# Mutating an antibody Fv against an archaeal plasmid stabilization system protein

The target is a plasmid stabilization system protein from Archaea.

Target sequence: MTSFQVVVSESVRSLLADVDDKTERIIKDNLSKLESPYPGRGAGDKERLPVDGNEKYRLHIGRTWTAFYEIEDDENLVRVLEVLPIDEAHKRYGF

Starting Fv, numbered sequentially along each chain: VH: QVQLVQSGAEVKKPGSSVKVSCKASGYTFTSYNIEWVRQAPGQGLEWMGIIIPRSDGTDYNQRFKGRVTITADESTSTAYMELSSLRSEDTAVYYCARMYLLLFFYLDLWGQGTLVTVSS VL: DIVMTQTPLSLSVTPGQPASISCRSSQSVLLGDDDNELHWYLQKPGQSPQLLIYEGSNRASGVPDRFSGSGSGTDFTLKISRVEAEDVGVYYCMQSLHILLTFGQGTKLEIK

This is the structural model for those sequences.
């Protein structure tokens, strides 16, 4: 089973520095699930987004947080572009 | 005091609609989501949907097939649940409850409940 | 949908005796490594549900220490060390891992 390296954007690093310790731990714990980044079996917390070019994905982290990521399959790499609270995700992506 | 106060009981005919209000007081309305849960007589609890007052984002239990519309008015700190095309099996007590937006994913405050009776 | 199954559905207890209620989920309700999104509510006769235990084992404010919760993942237990008359009602477990909240069927507690 291929394990992917998970890297985060500057915005995600800034968020993790700004949230409380419990929130940081929960986000980090759940981002580690992206070492197996494709949607499929399991909790159903990962899903593919409609895209106009590149494949984009989201990971639900509880009821409140959503991580948006891309998979670079050739390099076994996942780039986490944003982690947003539900109200920001709704405004930005319309869900 | 921190509370959710719902509108009064209603008696409705099949095929009509009902709109239940839920007024929040004593806390910052936009810091919490409002969730709707119903309980048929002698039965358990069934989640109906959620509204995020800050963004008006909603999500619904699909078993209601688009018969439920949840709204909020931030200026009055009031949420509403409207259930259309009423059937006799919609006879239930309808509750609103709150859940903190970012953390603490449990319903820590409940309204008193609104009995909706659907009879011909 | 995460299905929550409670046992027993009914419980009759002599005052002062312990009670135990089981809740099992059809899949893990663990958020990350440590946070169980499993909560217990009591609905006293004629009242709204009220929070008793959150995140598996934490007592809500004002809840007596005779109530305790335990378990993780899929298997959870609510215990009352010594049942009192005021404990009468229906107990529900609820999961909040997913946006669709689901409740157990309820356990009715009565005093003999």
């Amino acid at each position: 089973m291929t394990s992917f390296q998970v890297v985060v954007s500057e915005s995600v690093r800034s968020l993790l520095a700004d949230v409380d310790d419990k929130t940081e731990r929960i986000i980090k714990d759940n981002l580690s699930k992206l070492e197996s980044p494709y949607p499929g079996r399991g909790a159903g917390d990962k899903e593919r987004l409609p895209v106009d070019g590149n494949e984009k994905y989201r990971l639900h982290i509880g009821r409140t947080w959503t991580a948006f990521y891309e998979i670079e399959d050739d390099e076994n790499l996942v780039r986490v572009l944003e982690v947003l609270p539900i109200d920001e995700a709704h405004k930005r992506y319309g869900f | 005091q921190v509370q959710l106060v719902q509108s009064g009981a209603e008696v409705k005919k099949p095929g009509s609609s009902v709109k239940v209000s839920c007024k929040a007081s004593g806390y910052t309305f936009t810091s919490y989501n409002i969730e709707w849960v119903r309980q048929a007589p002698g039965q358990g609890l069934e989640w109906m949907g959620i509204i995020i007052p800050r963004s008006d984002g909603t999500d619904y239990n699909q078993r209601f097939k688009g018969r439920v519309t949840i709204t909020a008015d931030e200026s009055t700190s009031t949420a509403y649940m409207e259930l259309s095309s009423l059937r006799s099996e919609d006879t239930a007590v309808y509750y609103c409850a709150r859940m903190y937006l970012l953390l603490f994913f449990y319903l820590d405050l409940w309204g008193q409940g609104t009995l909706v009776t659907v009879s011909s | 949908d995460i299905v929550m199954t409670q046992t027993p559905l009914s419980l009759s207890v002599t005052p002062g005796q312990p009670a135990s209620i089981s809740c099992r989920s059809s899949q893990s309700v663990l958020l990350g490594d440590d946070d169980n999104e499993l909560h217990w509510y009591l609905q006293k006769p004629g009242q709204s549900p009220q929070l008793l235990i959150y995140e598996g084992s934490n007592r809500a404010s004002g809840v007596p220490d005779r109530f305790s919760g335990s378990g993780s993942g899929t298997d959870f237990t609510l215990k009352i060390s010594r049942v009192e008359a005021e404990d009468v009602g229906v107990y529900y477990c609820m999961q909040s891992l997913h946006i669709l909240l689901t409740f157990g069927q309820g356990t009715k507690l009565e005093i003999k």

All structures and binding outcomes here are computed predictions, not measurements.

## Trial 1: light-chain His98→Tyr

Q: What does light-chain His98→Tyr do?

A: Predicted affinity is essentially unchanged, so the parent sequence stays. Tyrosine adds packing against target Ala43, while the backbone hydrogen bond to target Arg63 persists.

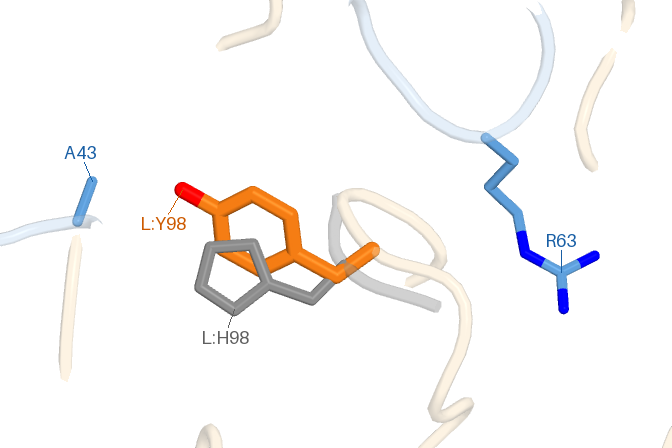
Light-chain His98→Tyr, with the old side chain gray, the new one orange, and target Ala43 and Arg63 blue. The close-ups each come from a single predicted structure, whose polar contacts are dashed; the description keeps to bonds found in a majority of the models.

## Trial 2: light-chain Asp35→Ser

Q: How does light-chain Asp35→Ser fare?

A: Predicted affinity decreases, and aspartate stays. It forms a salt bridge with target Arg25 and rests against target Ile26. Losing that charge pair may matter, but the variant cannot be placed reliably.

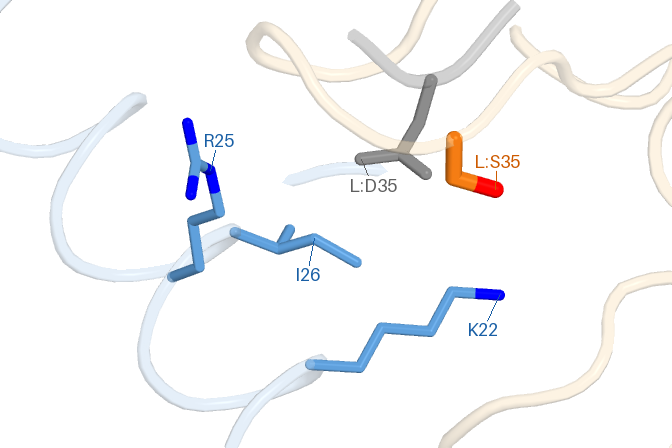
Light-chain Asp35→Ser beside target Lys22, Arg25 and Ile26.

## Trial 3: heavy-chain Ser55→Met

Q: What follows from heavy-chain Ser55→Met?

A: The mutation decreases predicted affinity and is dropped. Serine only grazes target Asp87, His90 and Lys91, and the variant's binding geometry is uncertain, so contacts leave the loss unexplained.

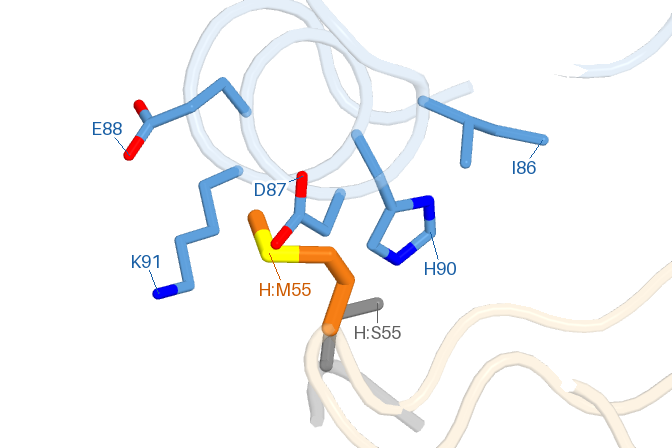
Heavy-chain Ser55→Met, overlaid on the earlier pose, near target Asp87, His90 and Lys91.

## Trial 4: heavy-chain Gly57→Phe and light-chain Ile99→Met

Q: What happens when heavy-chain Gly57→Phe accompanies light-chain Ile99→Met?

A: Predicted affinity increases greatly, and both enter the parent sequence. Glycine scarcely reaches target His90, whereas phenylalanine covers target Ile86, Asp87 and His90. Nearby, heavy-chain Ser55 gains a hydrogen bond to target Asp87, and heavy-chain Ile52 leaves target Ile86. Methionine preserves isoleucine's packing and backbone bond with target Arg63. The ring plausibly helps by burying helix surface, but this trial cannot separate the mutations.

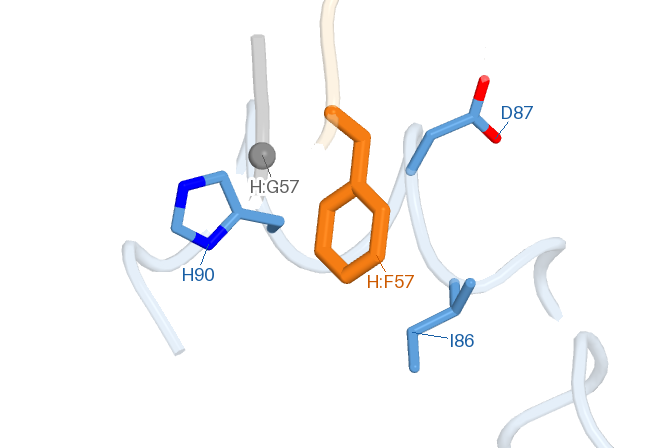
Heavy-chain Gly57→Phe beside target Ile86, Asp87 and His90.

## Trial 5: heavy-chain Leu101→Phe and light-chain Gly32→Thr

Q: How do heavy-chain Leu101→Phe and light-chain Gly32→Thr fare together?

A: Predicted affinity holds about level, and neither is kept. Phenylalanine retains leucine's backbone bond to target Thr64. Threonine packs against target Ile26 and Asp29, where glycine makes little contact, but its light-chain neighbours lose some packing, perhaps cancelling any gain.

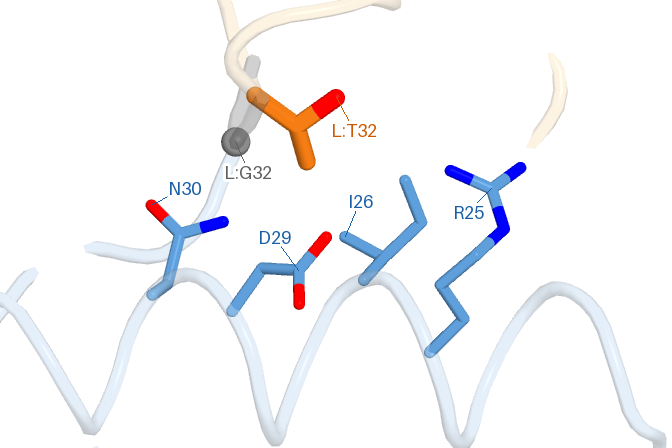
Light-chain Gly32→Thr near target Ile26, Asp29 and Asn30.

## Trial 6: heavy-chain Arg54→Asn

Q: What is the effect of heavy-chain Arg54→Asn?

A: Predicted affinity decreases, so arginine remains. Its salt bridges to target Asp87 and Glu88 vanish, and the shorter, neutral asparagine finds no lasting partner. This acidic patch appears to favor a long, positive side chain.

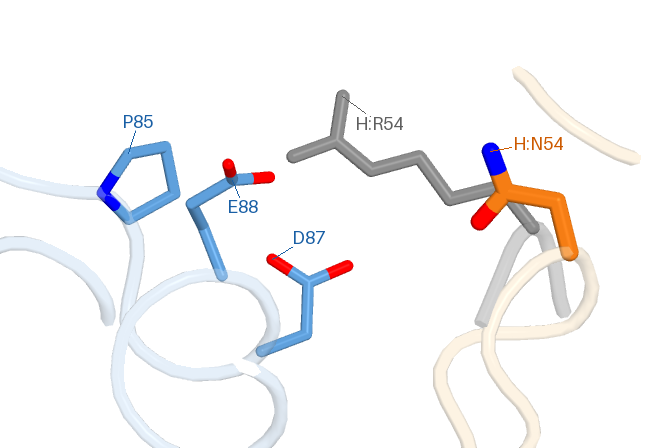
Heavy-chain Arg54→Asn near target Pro85, Asp87 and Glu88.

## Trial 7: heavy-chain Leu102→Phe and light-chain Gly32→Lys

Q: What comes of pairing heavy-chain Leu102→Phe with light-chain Gly32→Lys?

A: Predicted affinity decreases sharply, and both are discarded. Leucine nestles against target Trp65 and Pro85, with backbone bonds to target Thr64 and Trp65, while glycine skims target Asp29 and Asn30. Either larger replacement might crowd the interface, but without a dependable pose the cause is unresolved.

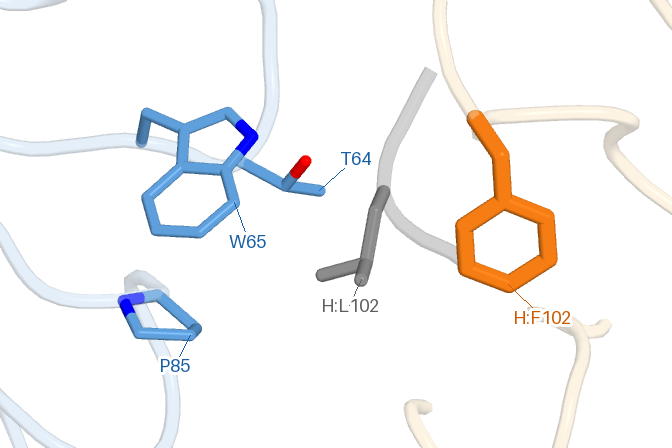
Heavy-chain Leu102→Phe, overlaid on the earlier pose, near target Thr64, Trp65 and Pro85.

## Trial 8: light-chain His98→Phe

Q: How does light-chain His98→Phe compare with the parent sequence?

A: Predicted affinity is similar, and histidine stays. Phenylalanine keeps the backbone bond to target Arg63 and adds packing with target Ala43 and Asp45, while heavy-chain Leu102 loses its backbone bond to target Thr64.

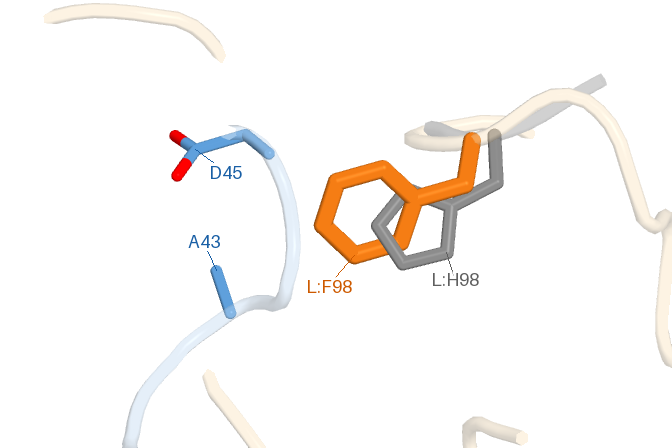
Light-chain His98→Phe beside target Ala43 and Asp45.

## Trial 9: heavy-chain Phe57→Gly and Phe104→Asp

Q: What do heavy-chain Phe57→Gly and Phe104→Asp do together?

A: They decrease predicted affinity, and the pair is dropped. Aspartate turns packing against target Lys22 into a salt bridge. Glycine gives up the ring's contacts with target Ile86, Asp87 and His90, and heavy-chain Ser55 loses its bond to target Asp87. Those losses may dominate, though neither mutation is isolated here.

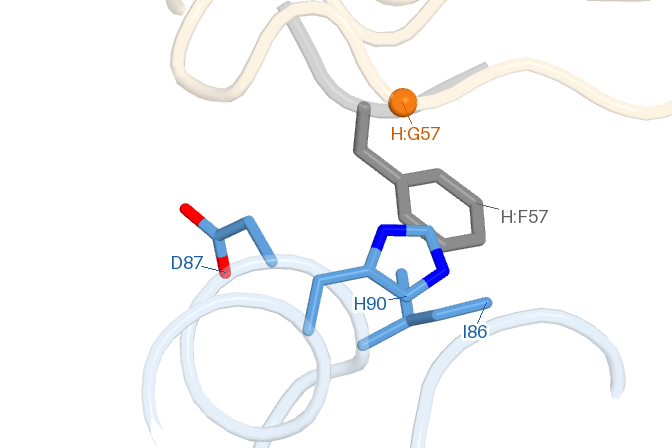
Heavy-chain Phe57→Gly beside target Ile86, Asp87 and His90.

## Trial 10: heavy-chain Phe105→Tyr

Q: What does heavy-chain Phe105→Tyr do?

A: Predicted affinity increases, and tyrosine joins the parent sequence. The ring still lies against target Gly62 and Arg63, but the residue now also packs against target Thr64 and hydrogen-bonds to its backbone and side chain. The added hydroxyl probably satisfies polar groups on this loop without sacrificing packing.

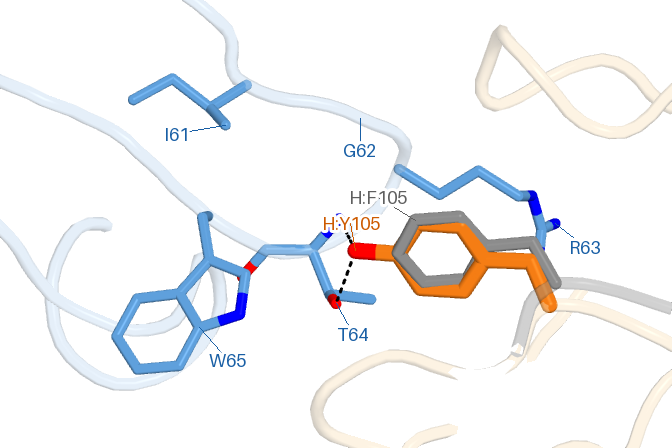
Heavy-chain Phe105→Tyr beside target Gly62, Arg63 and Thr64.

## Trial 11: heavy-chain Leu103→Asn

Q: How does heavy-chain Leu103→Asn fare?

A: Predicted affinity hardly moves, so leucine remains. Packing against target Lys22, Thr23 and Ile26 gives way to a hydrogen bond with Thr23, apparently an even trade.

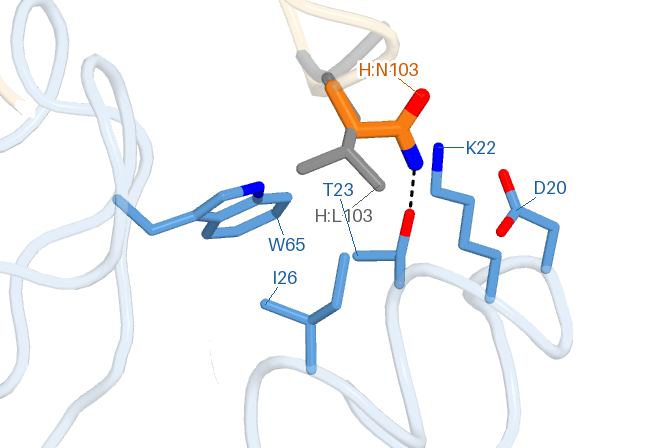
Heavy-chain Leu103→Asn near target Lys22, Thr23 and Ile26.

## Trial 12: light-chain His98→Tyr

Q: What does light-chain His98→Tyr do in the current parent sequence?

A: It again leaves predicted affinity about the same and is not kept. Either residue makes the backbone bond to target Arg63. A new bond from heavy-chain Tyr105 to that arginine's backbone brings no evident benefit.

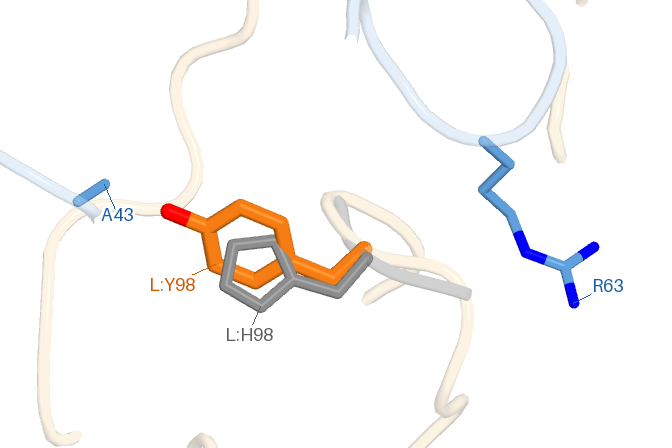
Light-chain His98→Tyr near target Ala43 and Arg63.

## Trial 13: light-chain Leu31→Asp

Q: What follows from light-chain Leu31→Asp?

A: Predicted affinity decreases steeply, and leucine stays. Aspartate hydrogen-bonds to target Asn30 and the backbone of target Gly62 but loses leucine's packing against target Ile26. These bonds probably cannot repay the cost of losing hydrophobic contact and partly burying a charge.

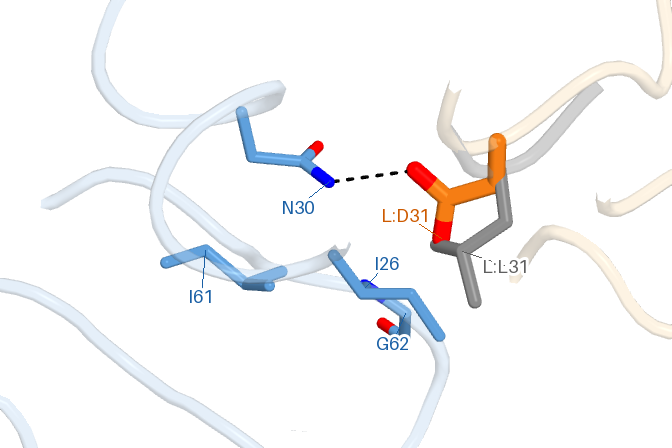
Light-chain Leu31→Asp near target Ile26, Asn30 and Gly62.

## Trial 14: light-chain Asp35→Trp

Q: What is the effect of light-chain Asp35→Trp?

A: The mutation decreases predicted affinity and is discarded. Tryptophan spreads across target Lys22, Arg25 and Ile26 and removes a like-charge pairing with target Asp29, but forfeits the salt bridge to Arg25. Together with the serine result, this suggests that charge matters more than size here.

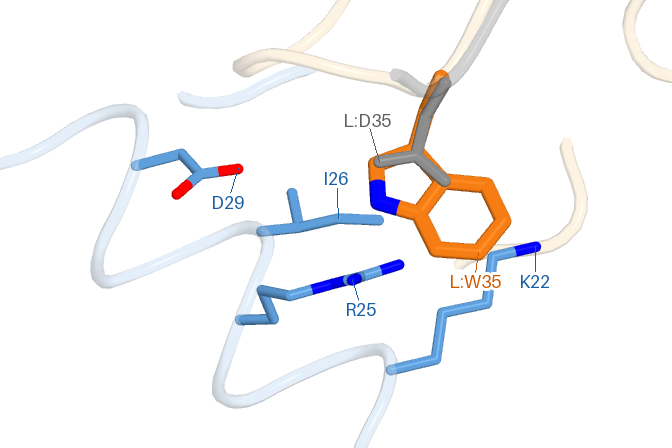
Light-chain Asp35→Trp beside target Lys22, Arg25, Ile26 and Asp29.

## Trial 15: heavy-chain Phe104→Asp

Q: How does heavy-chain Phe104→Asp fare alone?

A: Predicted affinity increases, and aspartate is carried forward. A salt bridge replaces ring packing against target Lys22, likely a better match for its positive charge. Heavy-chain Tyr105 gains a bond to the backbone of target Arg63, while heavy-chain Leu101 loses its bond to target Thr64. This points to Phe57→Gly as the liability in trial 9, although the parent sequence has since changed.

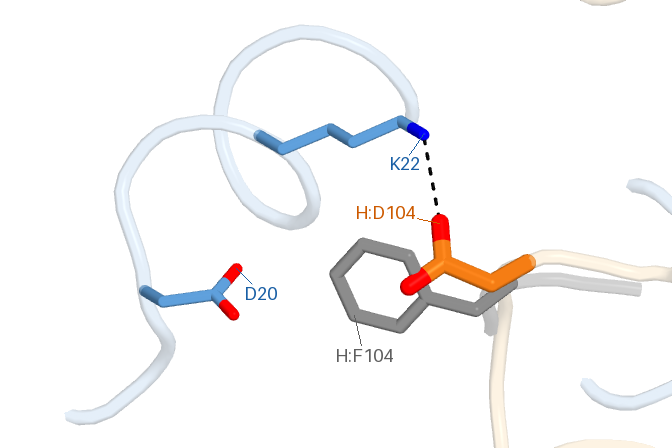
Heavy-chain Phe104→Asp near target Asp20 and Lys22.

## Trial 16: light-chain His98→Gln

Q: What does light-chain His98→Gln do?

A: Predicted affinity stays roughly level, and histidine is retained. The bond to target Arg63 survives again. Because it is a backbone contact, the side chain seems to matter little.

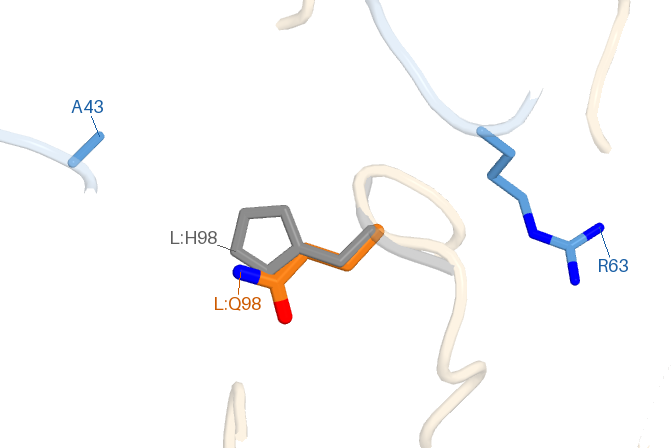
Light-chain His98→Gln near target Ala43 and Arg63.

## The resulting design

The best design combines heavy-chain Gly57→Phe, Phe104→Asp and Phe105→Tyr with light-chain Ile99→Met. Predicted affinity increases greatly over the start, and the interface is modelled with confidence.

Final sequence: VH: QVQLVQSGAEVKKPGSSVKVSCKASGYTFTSYNIEWVRQAPGQGLEWMGIIIPRSDFTDYNQRFKGRVTITADESTSTAYMELSSLRSEDTAVYYCARMYLLLDYYLDLWGQGTLVTVSS VL: DIVMTQTPLSLSVTPGQPASISCRSSQSVLLGDDDNELHWYLQKPGQSPQLLIYEGSNRASGVPDRFSGSGSGTDFTLKISRVEAEDVGVYYCMQSLHMLLTFGQGTKLEIK

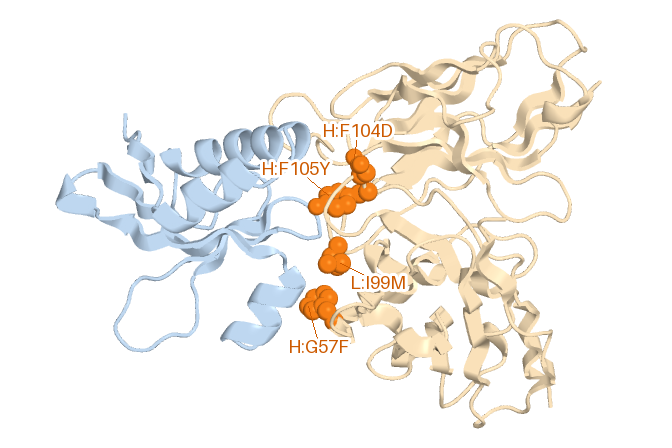
The final complex, with the target pale blue, the binder pale orange and the mutated side chains as orange spheres.

## What this target wants

The predictions favor surrounding the target's Gly62–Thr64 loop. Heavy-chain Glu35 pairs with target Arg63, and Met99 of each antibody chain packs against that arginine. Heavy-chain Tyr105 supplies a ring and hydrogen bonds, while heavy-chain Leu102 meets the adjoining target Trp65.

On one flank, they favor an aromatic ring at heavy-chain 57 against target Ile86 and His90, and a positive heavy-chain Arg54 facing target Asp87 and Glu88. On the other, they favor hydrophobic light-chain Leu31 against target Ile26, with acids at heavy-chain 104 and light-chain 35 for target Lys22 and Arg25, respectively.

Light-chain 98 and heavy-chain 103 tolerate the replacements tried. The predictions disfavor removing the charges at heavy-chain 54 or light-chain 35, placing an acid at light-chain 31, enlarging heavy-chain Ser55 to methionine, or combining heavy-chain Phe102 with light-chain Lys32.